# An Antibody Fv on a Heavy Metal Transporter Domain, One Variant at a Time

The binder, an antibody Fv with a VH and a VL chain, covers a patch on a small domain of a heavy metal transporter. Two target helices and the loops beside them form this patch. It is rich in acidic side chains, with small residues such as glycine and alanine between them. Domains of this family typically bind metal ions through a pair of cysteines.

Target, heavy metal transporter domain: MSRTITVEGMSCGGCESTVEDALEGVAGVDSASADRERDAATVEGDADPDALVAAVEDAGYDASA

Starting binder, VH then VL: VH: QVQLVQSGAEVKKPGSSVKVSCKASGGTLSNLGISWVRQAPGQGLEWMGWIKAHNGKTNYAQKFQGRVIITADESSNTAYMELNSLKSEDTAVYYCAKGQWYYTGVYYYFGSLGLDIWGQGTMVTVSS VL: DIVLTQTPLSLPVSLGDQASISCRSSQSFVAGNGVTFLHWYLQKPGQSPKLLIYKVSNRLSGVPDRFSGSGSGTDFTLKISRVEAEDLGVYFCSQVFFGFIYTFGAGTKLELK

Predicted structure:
Amino acid sequence: MSRTITVEGMSCGGCESTVEDALEGVAGVDSASADRERDAATVEGDADPDALVAAVEDAGYDASA
Amino acid sequence: QVQLVQSGAEVKKPGSSVKVSCKASGGTLSNLGISWVRQAPGQGLEWMGWIKAHNGKTNYAQKFQGRVIITADESSNTAYMELNSLKSEDTAVYYCAKGQWYYTGVYYYFGSLGLDIWGQGTMVTVSS
Amino acid sequence: DIVLTQTPLSLPVSLGDQASISCRSSQSFVAGNGVTFLHWYLQKPGQSPKLLIYKVSNRLSGVPDRFSGSGSGTDFTLKISRVEAEDLGVYFCSQVFFGFIYTFGAGTKLELK
Repeated sequence: MSRTITVEGMSCGGCESTVEDALEGVAGVDSASADRERDAATVEGDADPDALVAAVEDAGYDASA
Repeated sequence: QVQLVQSGAEVKKPGSSVKVSCKASGGTLSNLGISWVRQAPGQGLEWMGWIKAHNGKTNYAQKFQGRVIITADESSNTAYMELNSLKSEDTAVYYCAKGQWYYTGVYYYFGSLGLDIWGQGTMVTVSS
Repeated sequence: DIVLTQTPLSLPVSLGDQASISCRSSQSFVAGNGVTFLHWYLQKPGQSPKLLIYKVSNRLSGVPDRFSGSGSGTDFTLKISRVEAEDLGVYFCSQVFFGFIYTFGAGTKLELK
């Protein structure tokens, strides 16, 4: 199952890696890919969208599902 | 309160490997993130990598990529750091430390990622 | 990678002095929501490092209020309002950001004159 969330404030490639790492720690996530040029991250797996947003915000970025 | 207790000092020859243990007590390792940091005699602190104990995911400092293996064993409540192809410049005290981060049951809460509990350190001496 | 430069490397003091330690980063590492993961540690002689201040200015529980952290952008400061004997040792600033990679400054040794 694929889901895209909005992620703002990713100014560099290191920011994408941080967001990907945070998302990959969420229960049910198989993989994550962040794209700072689109202000988005794509998540594969069956994960609670509220948990995805919480994980990204805890890592220091604004997110919305 | 979680405490981290490390294995004893080791003397190693160049080219060999060392595996240092870090046992958690007063808490469960599986909810923690564990970092390894070393300090050569009279020098500063150098981060080597971390492990998220609940799922075994690791991240290694570029300098140590390919030489370091960090693992966690939930059944023994112990994390390990293995450093291969030892050189004399690897002589250092090796610390494990837990971060201000934990697994909530749904995701890893990272908080500050500050290293708030440290093991006592393990001296590894590499000499011929 | 982010390089943290601490000044001074050695800071001789008398007990009761105010002390100030600088940490400057090679680039900004402010997260998208404005958070800065800049931390301060103290390592007393013969001991493991101990976390004092996290996220620039937050004291860890049990750290005396004579310690304060401040700064923004690339310039950060740790201040001790009245140095006590238990405060002597080496202070390290640290960051963790891009990809959850930790780096440390070289340290500042706080020692008696």

Numbering runs sequentially along each chain, so it may differ from standard antibody schemes. On the target, the first helical stretch supplies S17, T18, D21, E24 and G25; the second supplies A51, A55, D58 and A59. The loop residues A27, G60 and Y61 lie at the edges.

All structures and binding outcomes here were computed, and none was measured. The model could not place the starting binder reliably, so its contacts cannot be described. Each variant below was compared with the current lead, the best design up to that point.

## 1. VL V96T and VL G99N

Both substitutions fell in CDR-L3. Valine is greasy and glycine has no side chain, but what either residue touched in the starting binder is unknown.

Predicted binding was stronger, and this variant became the current lead. N99 hydrogen-bonded through its side chain to the target's S17 and D21, and through its backbone to T18. T96 made no lasting contact. Asparagine's polar side chain probably suited this polar spot, though the two changes were not separated.

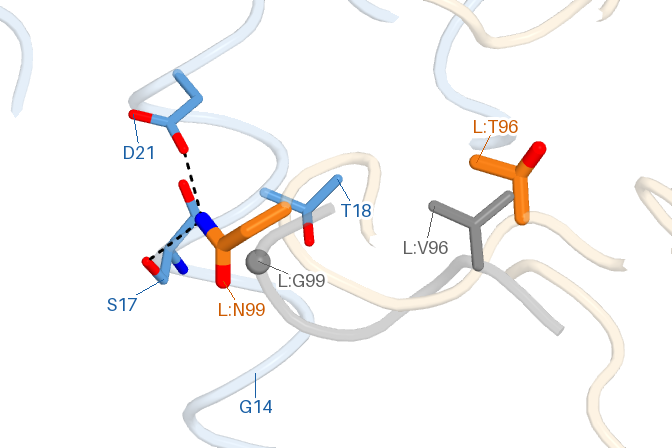
Close-up of VL G99N and V96T near target residues G14, S17, T18 and D21, with old side chains gray, new ones orange and the target blue. Dashes in these pictures mark polar contacts in a single prediction; the text goes by what most predictions agree on, which may be fewer bonds.

## 2. VH K52F

K52, in CDR-H2, formed a salt bridge with the target's D21 and a hydrogen bond to that residue's backbone. The substitution exchanged a flexible positive charge for a flat aromatic ring.

The variant scored far above the current lead and replaced it. F52 lay against D21, E24 and G25, although VL N33 lost its contact with Y61. As this was the only substitution, the gain belongs to it. Broad aromatic contact probably outweighed the lost charge pairing.

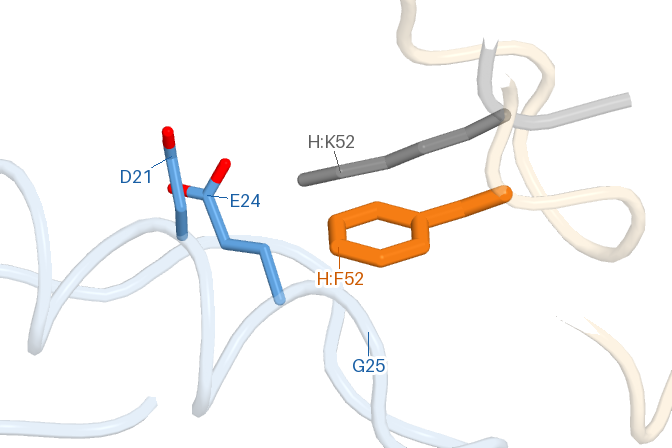
Close-up of VH K52F near target residues D21, E24 and G25.

## 3. VH L113K and VL N99G

L113, in CDR-H3, only grazed the target's D58. N99 held its hydrogen bonds to S17, D21 and T18, and glycine would remove the side chain responsible for some of them.

Predicted affinity was far lower, so the current lead stayed. The model no longer gave a trustworthy placement, leaving no new contacts to read. Losing the asparagine's polar group may have contributed, but the lysine arrived at the same time.

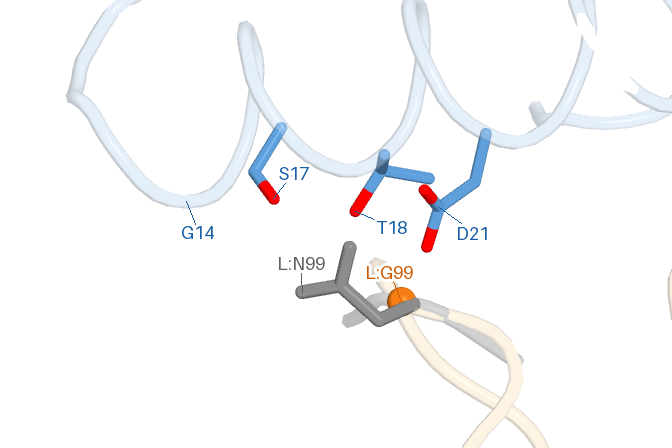
Close-up of VL N99G, laid onto the earlier design's pose, near target residues G14, S17, T18 and D21.

## 4. VH K57D and VH Y103F

K57, in CDR-H2, paired its positive charge with the target's D21 and E24. Y103, in CDR-H3, made only slight contact with A54. The first substitution reversed a charge; the second removed a hydroxyl group.

The modelled interface deteriorated severely, and the current lead was kept. Again the binder could not be placed reliably. An aspartate facing two acids would be expected to repel them, which may explain much of the loss, though Y103F was not tested alone.

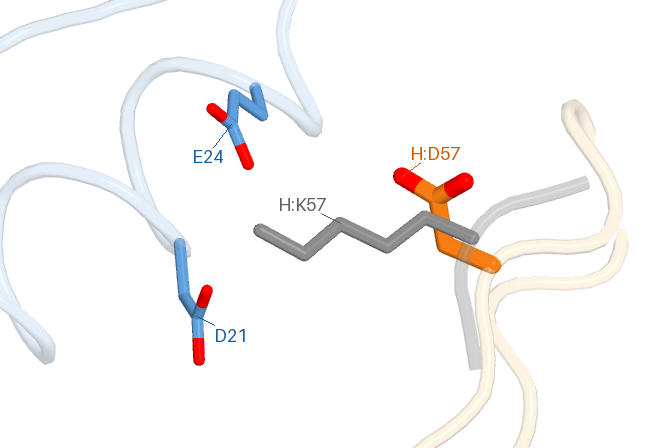
Close-up of VH K57D near target residues D21 and E24.

## 5. VH Y102T, VH Y108F, VH D116A and VL L60F

The first three substitutions were in CDR-H3 and the last in CDR-L2. Y102 brushed the target's A54 and D58; the other three original residues had no lasting contact.

Predicted binding was stronger, and all four changes were carried into a new current lead. None of the new residues touched the target steadily. Instead, VH Y109 now rested on G25 and VH S112 on D58. The contacts do not show which substitution helped, or how.

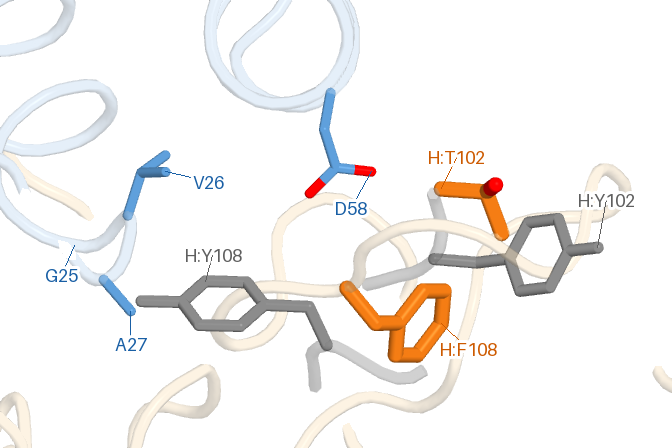
Close-up of VH Y108F and Y102T near target residues G25, V26, A27 and D58.

## 6. VH L113I and VL F37D

L113 still only skimmed the target's D58. F37, in CDR-L1, placed its ring against A59 and G60, where the substitution would put a small, charged side chain.

This variant scored below the current lead, which remained in place. Neither I113 nor D37 kept a steady contact, and VH Y109 moved from G25 to D58. Losing the aromatic surface at VL 37 is a plausible cause, but the pair was tested together.

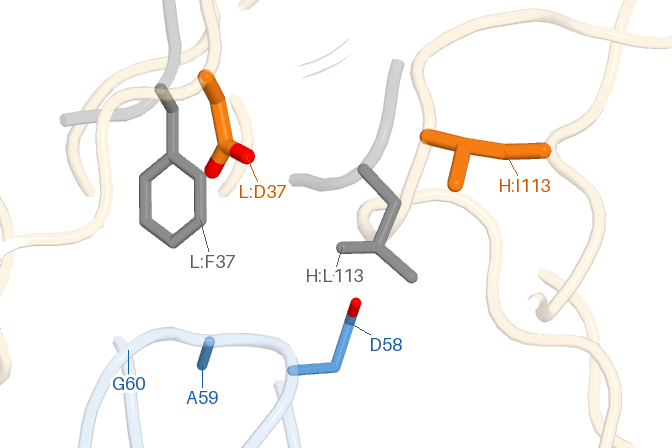
Close-up of VL F37D and VH L113I near target residues D58, A59 and G60.

## 7. VH Y109H and VL N99H

Y109, in CDR-H3, lay against the target's G25, V26 and A55. N99 kept its hydrogen bonds to S17, D21 and T18. Both positions received histidine.

Predicted affinity was lower, and the current lead stood. H109 touched nothing steadily. H99 kept its bonds to D21 and T18 but lost those to S17, while VH W50 came away from D21. Histidine apparently replaced neither residue fully, although the two effects cannot be separated.

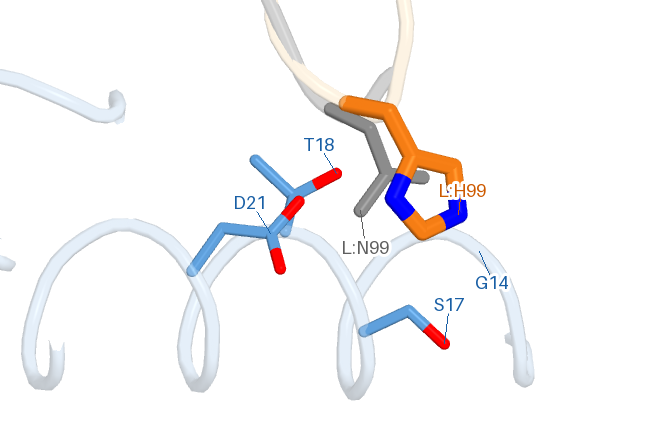
Close-up of VL N99H near target residues G14, S17, T18 and D21.

## 8. VH A53P

A53 sat in CDR-H2 without a lasting target contact. Proline would stiffen the loop there.

The prediction was essentially unchanged, so the current lead was retained. P53 also made no steady contact, and VH Y109 lost its hold on G25. With the substituted position away from the target, a small effect is unsurprising.

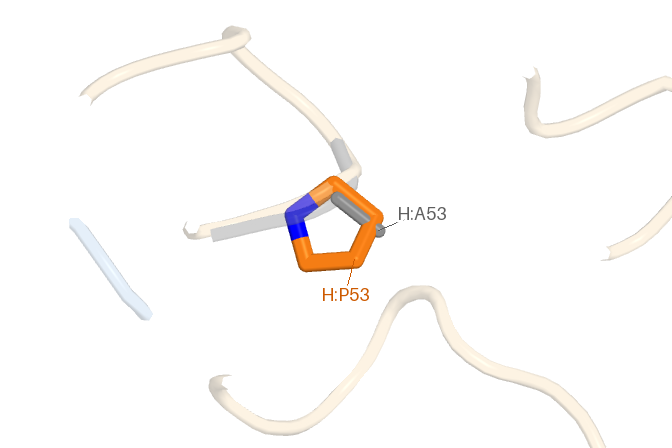
Close-up of VH A53P, with no target residue close enough to be drawn.

## 9. VH F52K, VH T104G, VH S112I and VL F100S

F52 covered the target's D21, E24 and G25. S112 hydrogen-bonded to D58, and VL F100 lay against T18, D21, A22 and A59. T104 had no steady contact.

The variant scored far below the current lead, which was kept. The whole pose shifted. K52 formed salt bridges with D21 and E24, I112 moved onto A59, and S100 retained only a hydrogen bond to D21. New charge pairs evidently did not compensate for the combined changes, which included the loss of two aromatic rings.

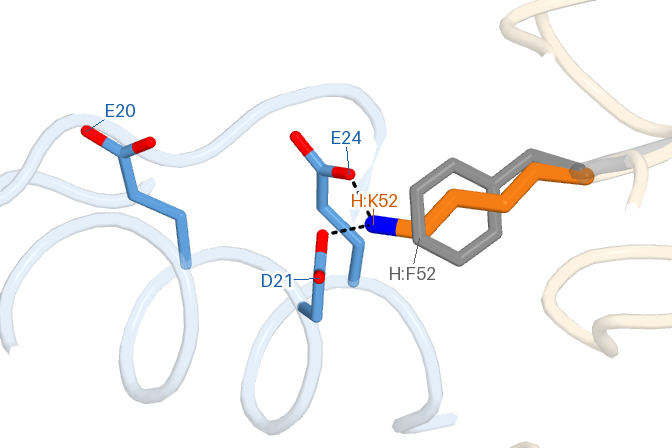
Close-up of VH F52K, with the old binder laid onto the new pose, near target residues E20, D21 and E24.

## 10. VH S30P and VL Y102R

S30, in CDR-H1, made marginal contact with the target's A27. Y102, in CDR-L3, had no lasting contact. One substitution introduced a rigid residue, the other a positive charge.

The modelled interface improved, and both changes passed into a new current lead. Neither P30 nor R102 touched the target steadily, so the contacts leave the gain unexplained.

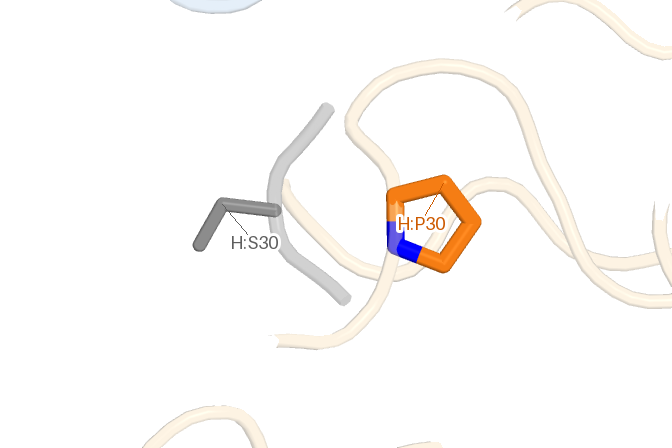
Close-up of VH S30P, with the old binder laid onto the new pose and no target residue close enough to be drawn.

## 11. VH W50Y and VH Y109L

W50, in CDR-H2, pressed against the target's D21, while Y109 rested on D58. The substitutions offered a smaller aromatic ring and a side chain with no ring.

Predicted binding was weaker, leaving the current lead in place. Y50 kept only a faint touch on D21, and L109 moved to A55. Reduced aromatic surface may account for the loss, without showing which position mattered more.

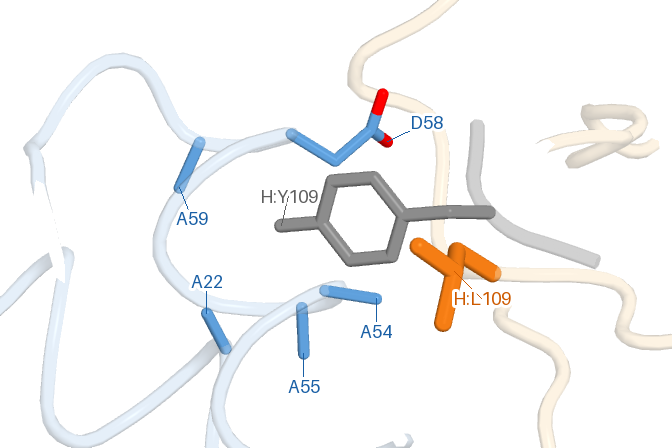
Close-up of VH Y109L near target residues A22, A54, A55, D58 and A59.

## 12. VH Y107T

Y107, in CDR-H3, rested on the target's A51. Threonine is much smaller and has no ring.

Predicted affinity held level, and the current lead was not replaced. T107 made no steady contact. Since this substitution was tested alone, the tyrosine's contact with A51 appears to add little.

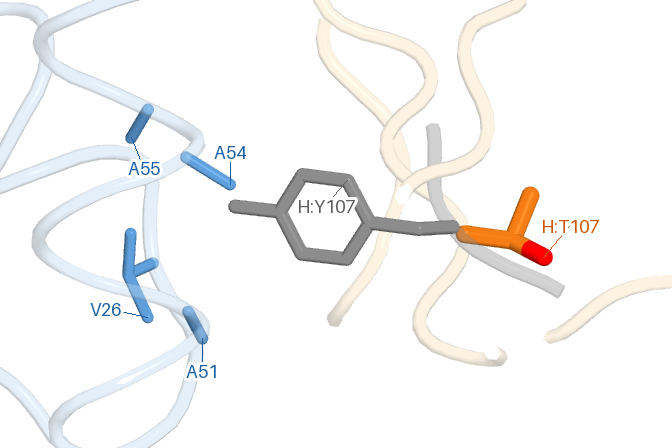
Close-up of VH Y107T near target residues V26, A51, A54 and A55.

## 13. VH H54M and VH Y109R

H54, in CDR-H2, hydrogen-bonded to the backbone of the target's E24 and touched G25 and A27. Y109 remained against D58.

The variant scored below the current lead, which was retained. M54 touched only A27, while R109 stayed on D58. Methionine cannot replace histidine's side-chain hydrogen bond, a likely part of the loss.

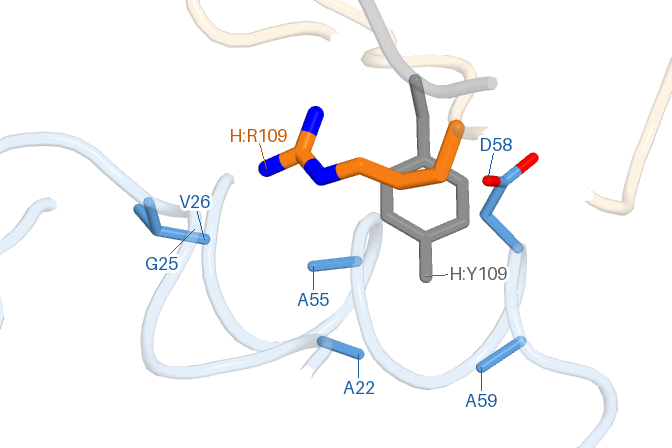
Close-up of VH Y109R near target residues A22, G25, V26, A55, D58 and A59.

## 14. VH S112K and VL N99T

S112 hydrogen-bonded to the target's D58 through its side chain. N99 still bonded to S17, D21 and T18.

Predicted binding was far weaker, so the current lead stayed. K112 remained on D58 with a backbone hydrogen bond, and T99 kept its backbone bond to T18 but lost the side-chain bonds to S17 and D21. Those missing polar contacts may explain part of the drop.

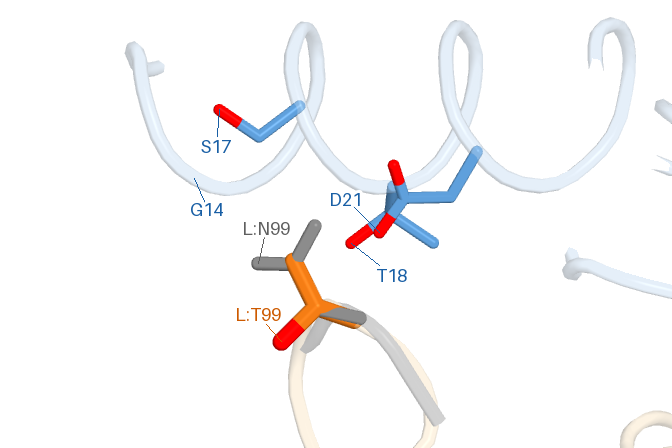
Close-up of VL N99T near target residues G14, S17, T18 and D21.

## 15. VH Y109M and VL F100N

Y109 lay on the target's D58. F100 filled the area around T18, D21, A22 and A59, where asparagine would be smaller and polar.

The modelled interface deteriorated sharply, and the current lead was kept. M109 stayed on D58 and added a backbone hydrogen bond, but N100 made no steady contact. The vanished phenylalanine contacts are the more visible loss, though not an isolated one.

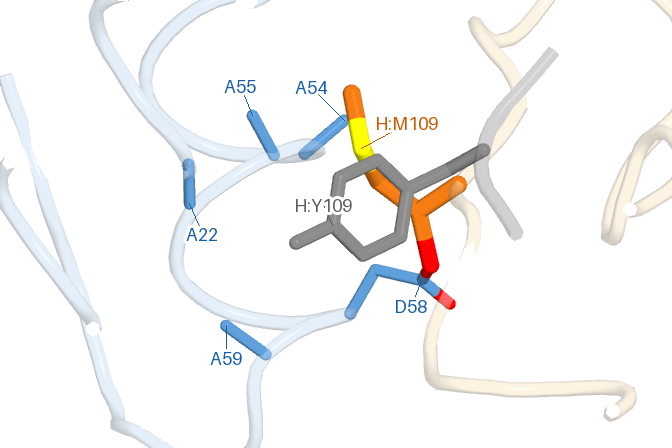
Close-up of VH Y109M near target residues A22, A54, A55, D58 and A59.

## 16. VH F52R and VH Y107V

F52 still covered the target's D21, E24 and G25, and Y107 rested on A51. Arginine would return a positive charge to position 52.

Predicted affinity was far lower, and the current lead remained. R52 hydrogen-bonded to the backbone of D21 and touched E24 and G25; V107 had no steady contact. Losing the aromatic ring at position 52 is the likelier cause, since Y107T alone changed little.

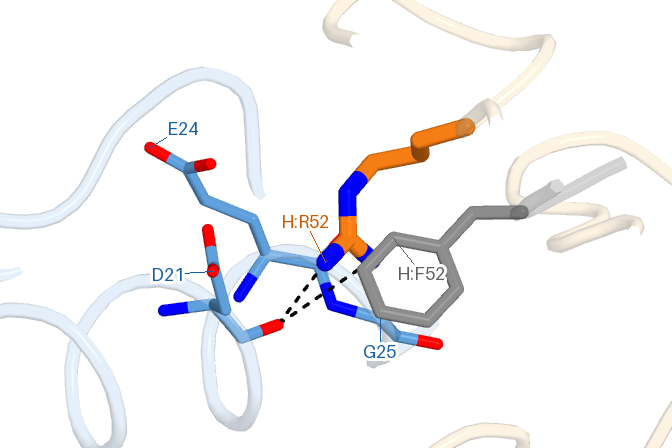
Close-up of VH F52R near target residues D21, E24 and G25.

## 17. VH Y109Q and VL F100G

Y109 and F100 held the same contacts as before, on the target's D58 and around T18, D21, A22 and A59. Both substitutions removed an aromatic ring.

This variant scored far below the current lead, which stood. No reliable placement emerged, so the new contacts are unknown. Losing both rings probably left too little contact surface.

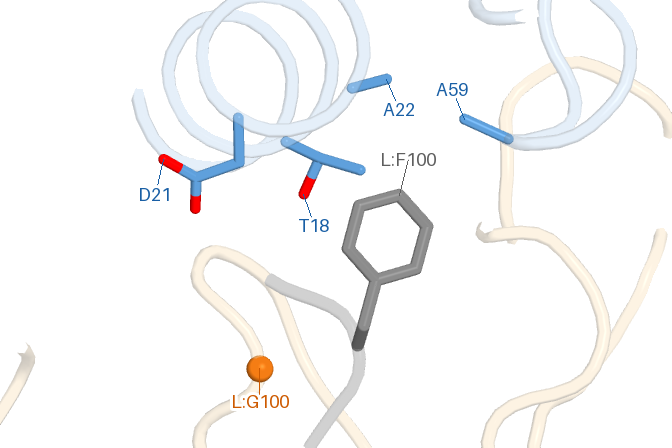
Close-up of VL F100G near target residues T18, D21, A22 and A59.

## 18. VH N31H and VL G32D

N31, in CDR-H1, touched the target's A27. G32, in CDR-L1, shared a backbone-to-backbone hydrogen bond with G60.

Predicted binding was far weaker, and the current lead was kept. H31 stayed on A27, but D32 lost the bond to G60 and leaned on G9 and Y61 instead. VL F37 also left G60. The added side chain may have disturbed the close backbone contact that glycine allowed.

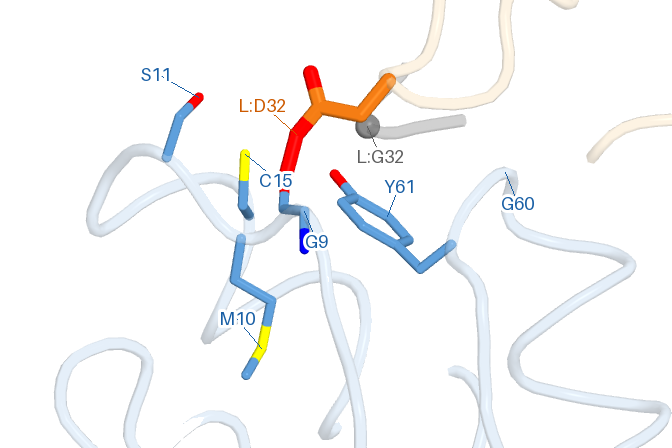
Close-up of VL G32D near target residues G9, M10, S11, C15, G60 and Y61.

## What this target wants from a binder

The overall best design was the variant from section 10, predicted to bind far more strongly than the starting binder.

Final binder, VH then VL: VH: QVQLVQSGAEVKKPGSSVKVSCKASGGTLPNLGISWVRQAPGQGLEWMGWIFAHNGKTNYAQKFQGRVIITADESSNTAYMELNSLKSEDTAVYYCAKGQWTYTGVYFYFGSLGLAIWGQGTMVTVSS VL: DIVLTQTPLSLPVSLGDQASISCRSSQSFVAGNGVTFLHWYLQKPGQSPKLLIYKVSNRFSGVPDRFSGSGSGTDFTLKISRVEAEDLGVYFCSQTFFNFIRTFGAGTKLELK

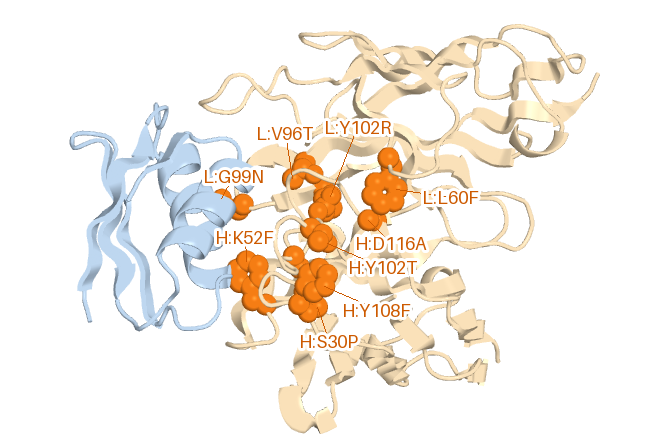
The whole final complex, with the target pale blue, the binder pale orange and side chains that differ from the start shown as orange spheres.

The predictions favor an aromatic side chain at VH 52, across the target's D21, E24 and G25. Phenylalanine's advantage over lysine was isolated; arginine also did worse, but in company. Nearby, VH K57 supplies the positive charge, and an acid there should be avoided.

VL 99 favors asparagine, whose side chain reaches S17 and D21. Glycine, histidine and threonine all accompanied weaker predictions. VL 100 favors phenylalanine against T18, D21, A22 and A59; serine, asparagine and glycine all coincided with large losses. Every one of these replacements came with another change, so the lessons are strong hints, not proof.

The same caution applies to keeping aromatic residues at VH 50, VH 109 and VL 37, histidine at VH 54, small polar serine at VH 112 and glycine at VL 32. VH 53 and VH 107 look more tolerant: proline and threonine, respectively, changed little when tested alone.

Finally, two gains came from groups of substitutions that made no steady contact themselves. Positions away from the interface can therefore matter in the predictions, even when the contacts cannot say why.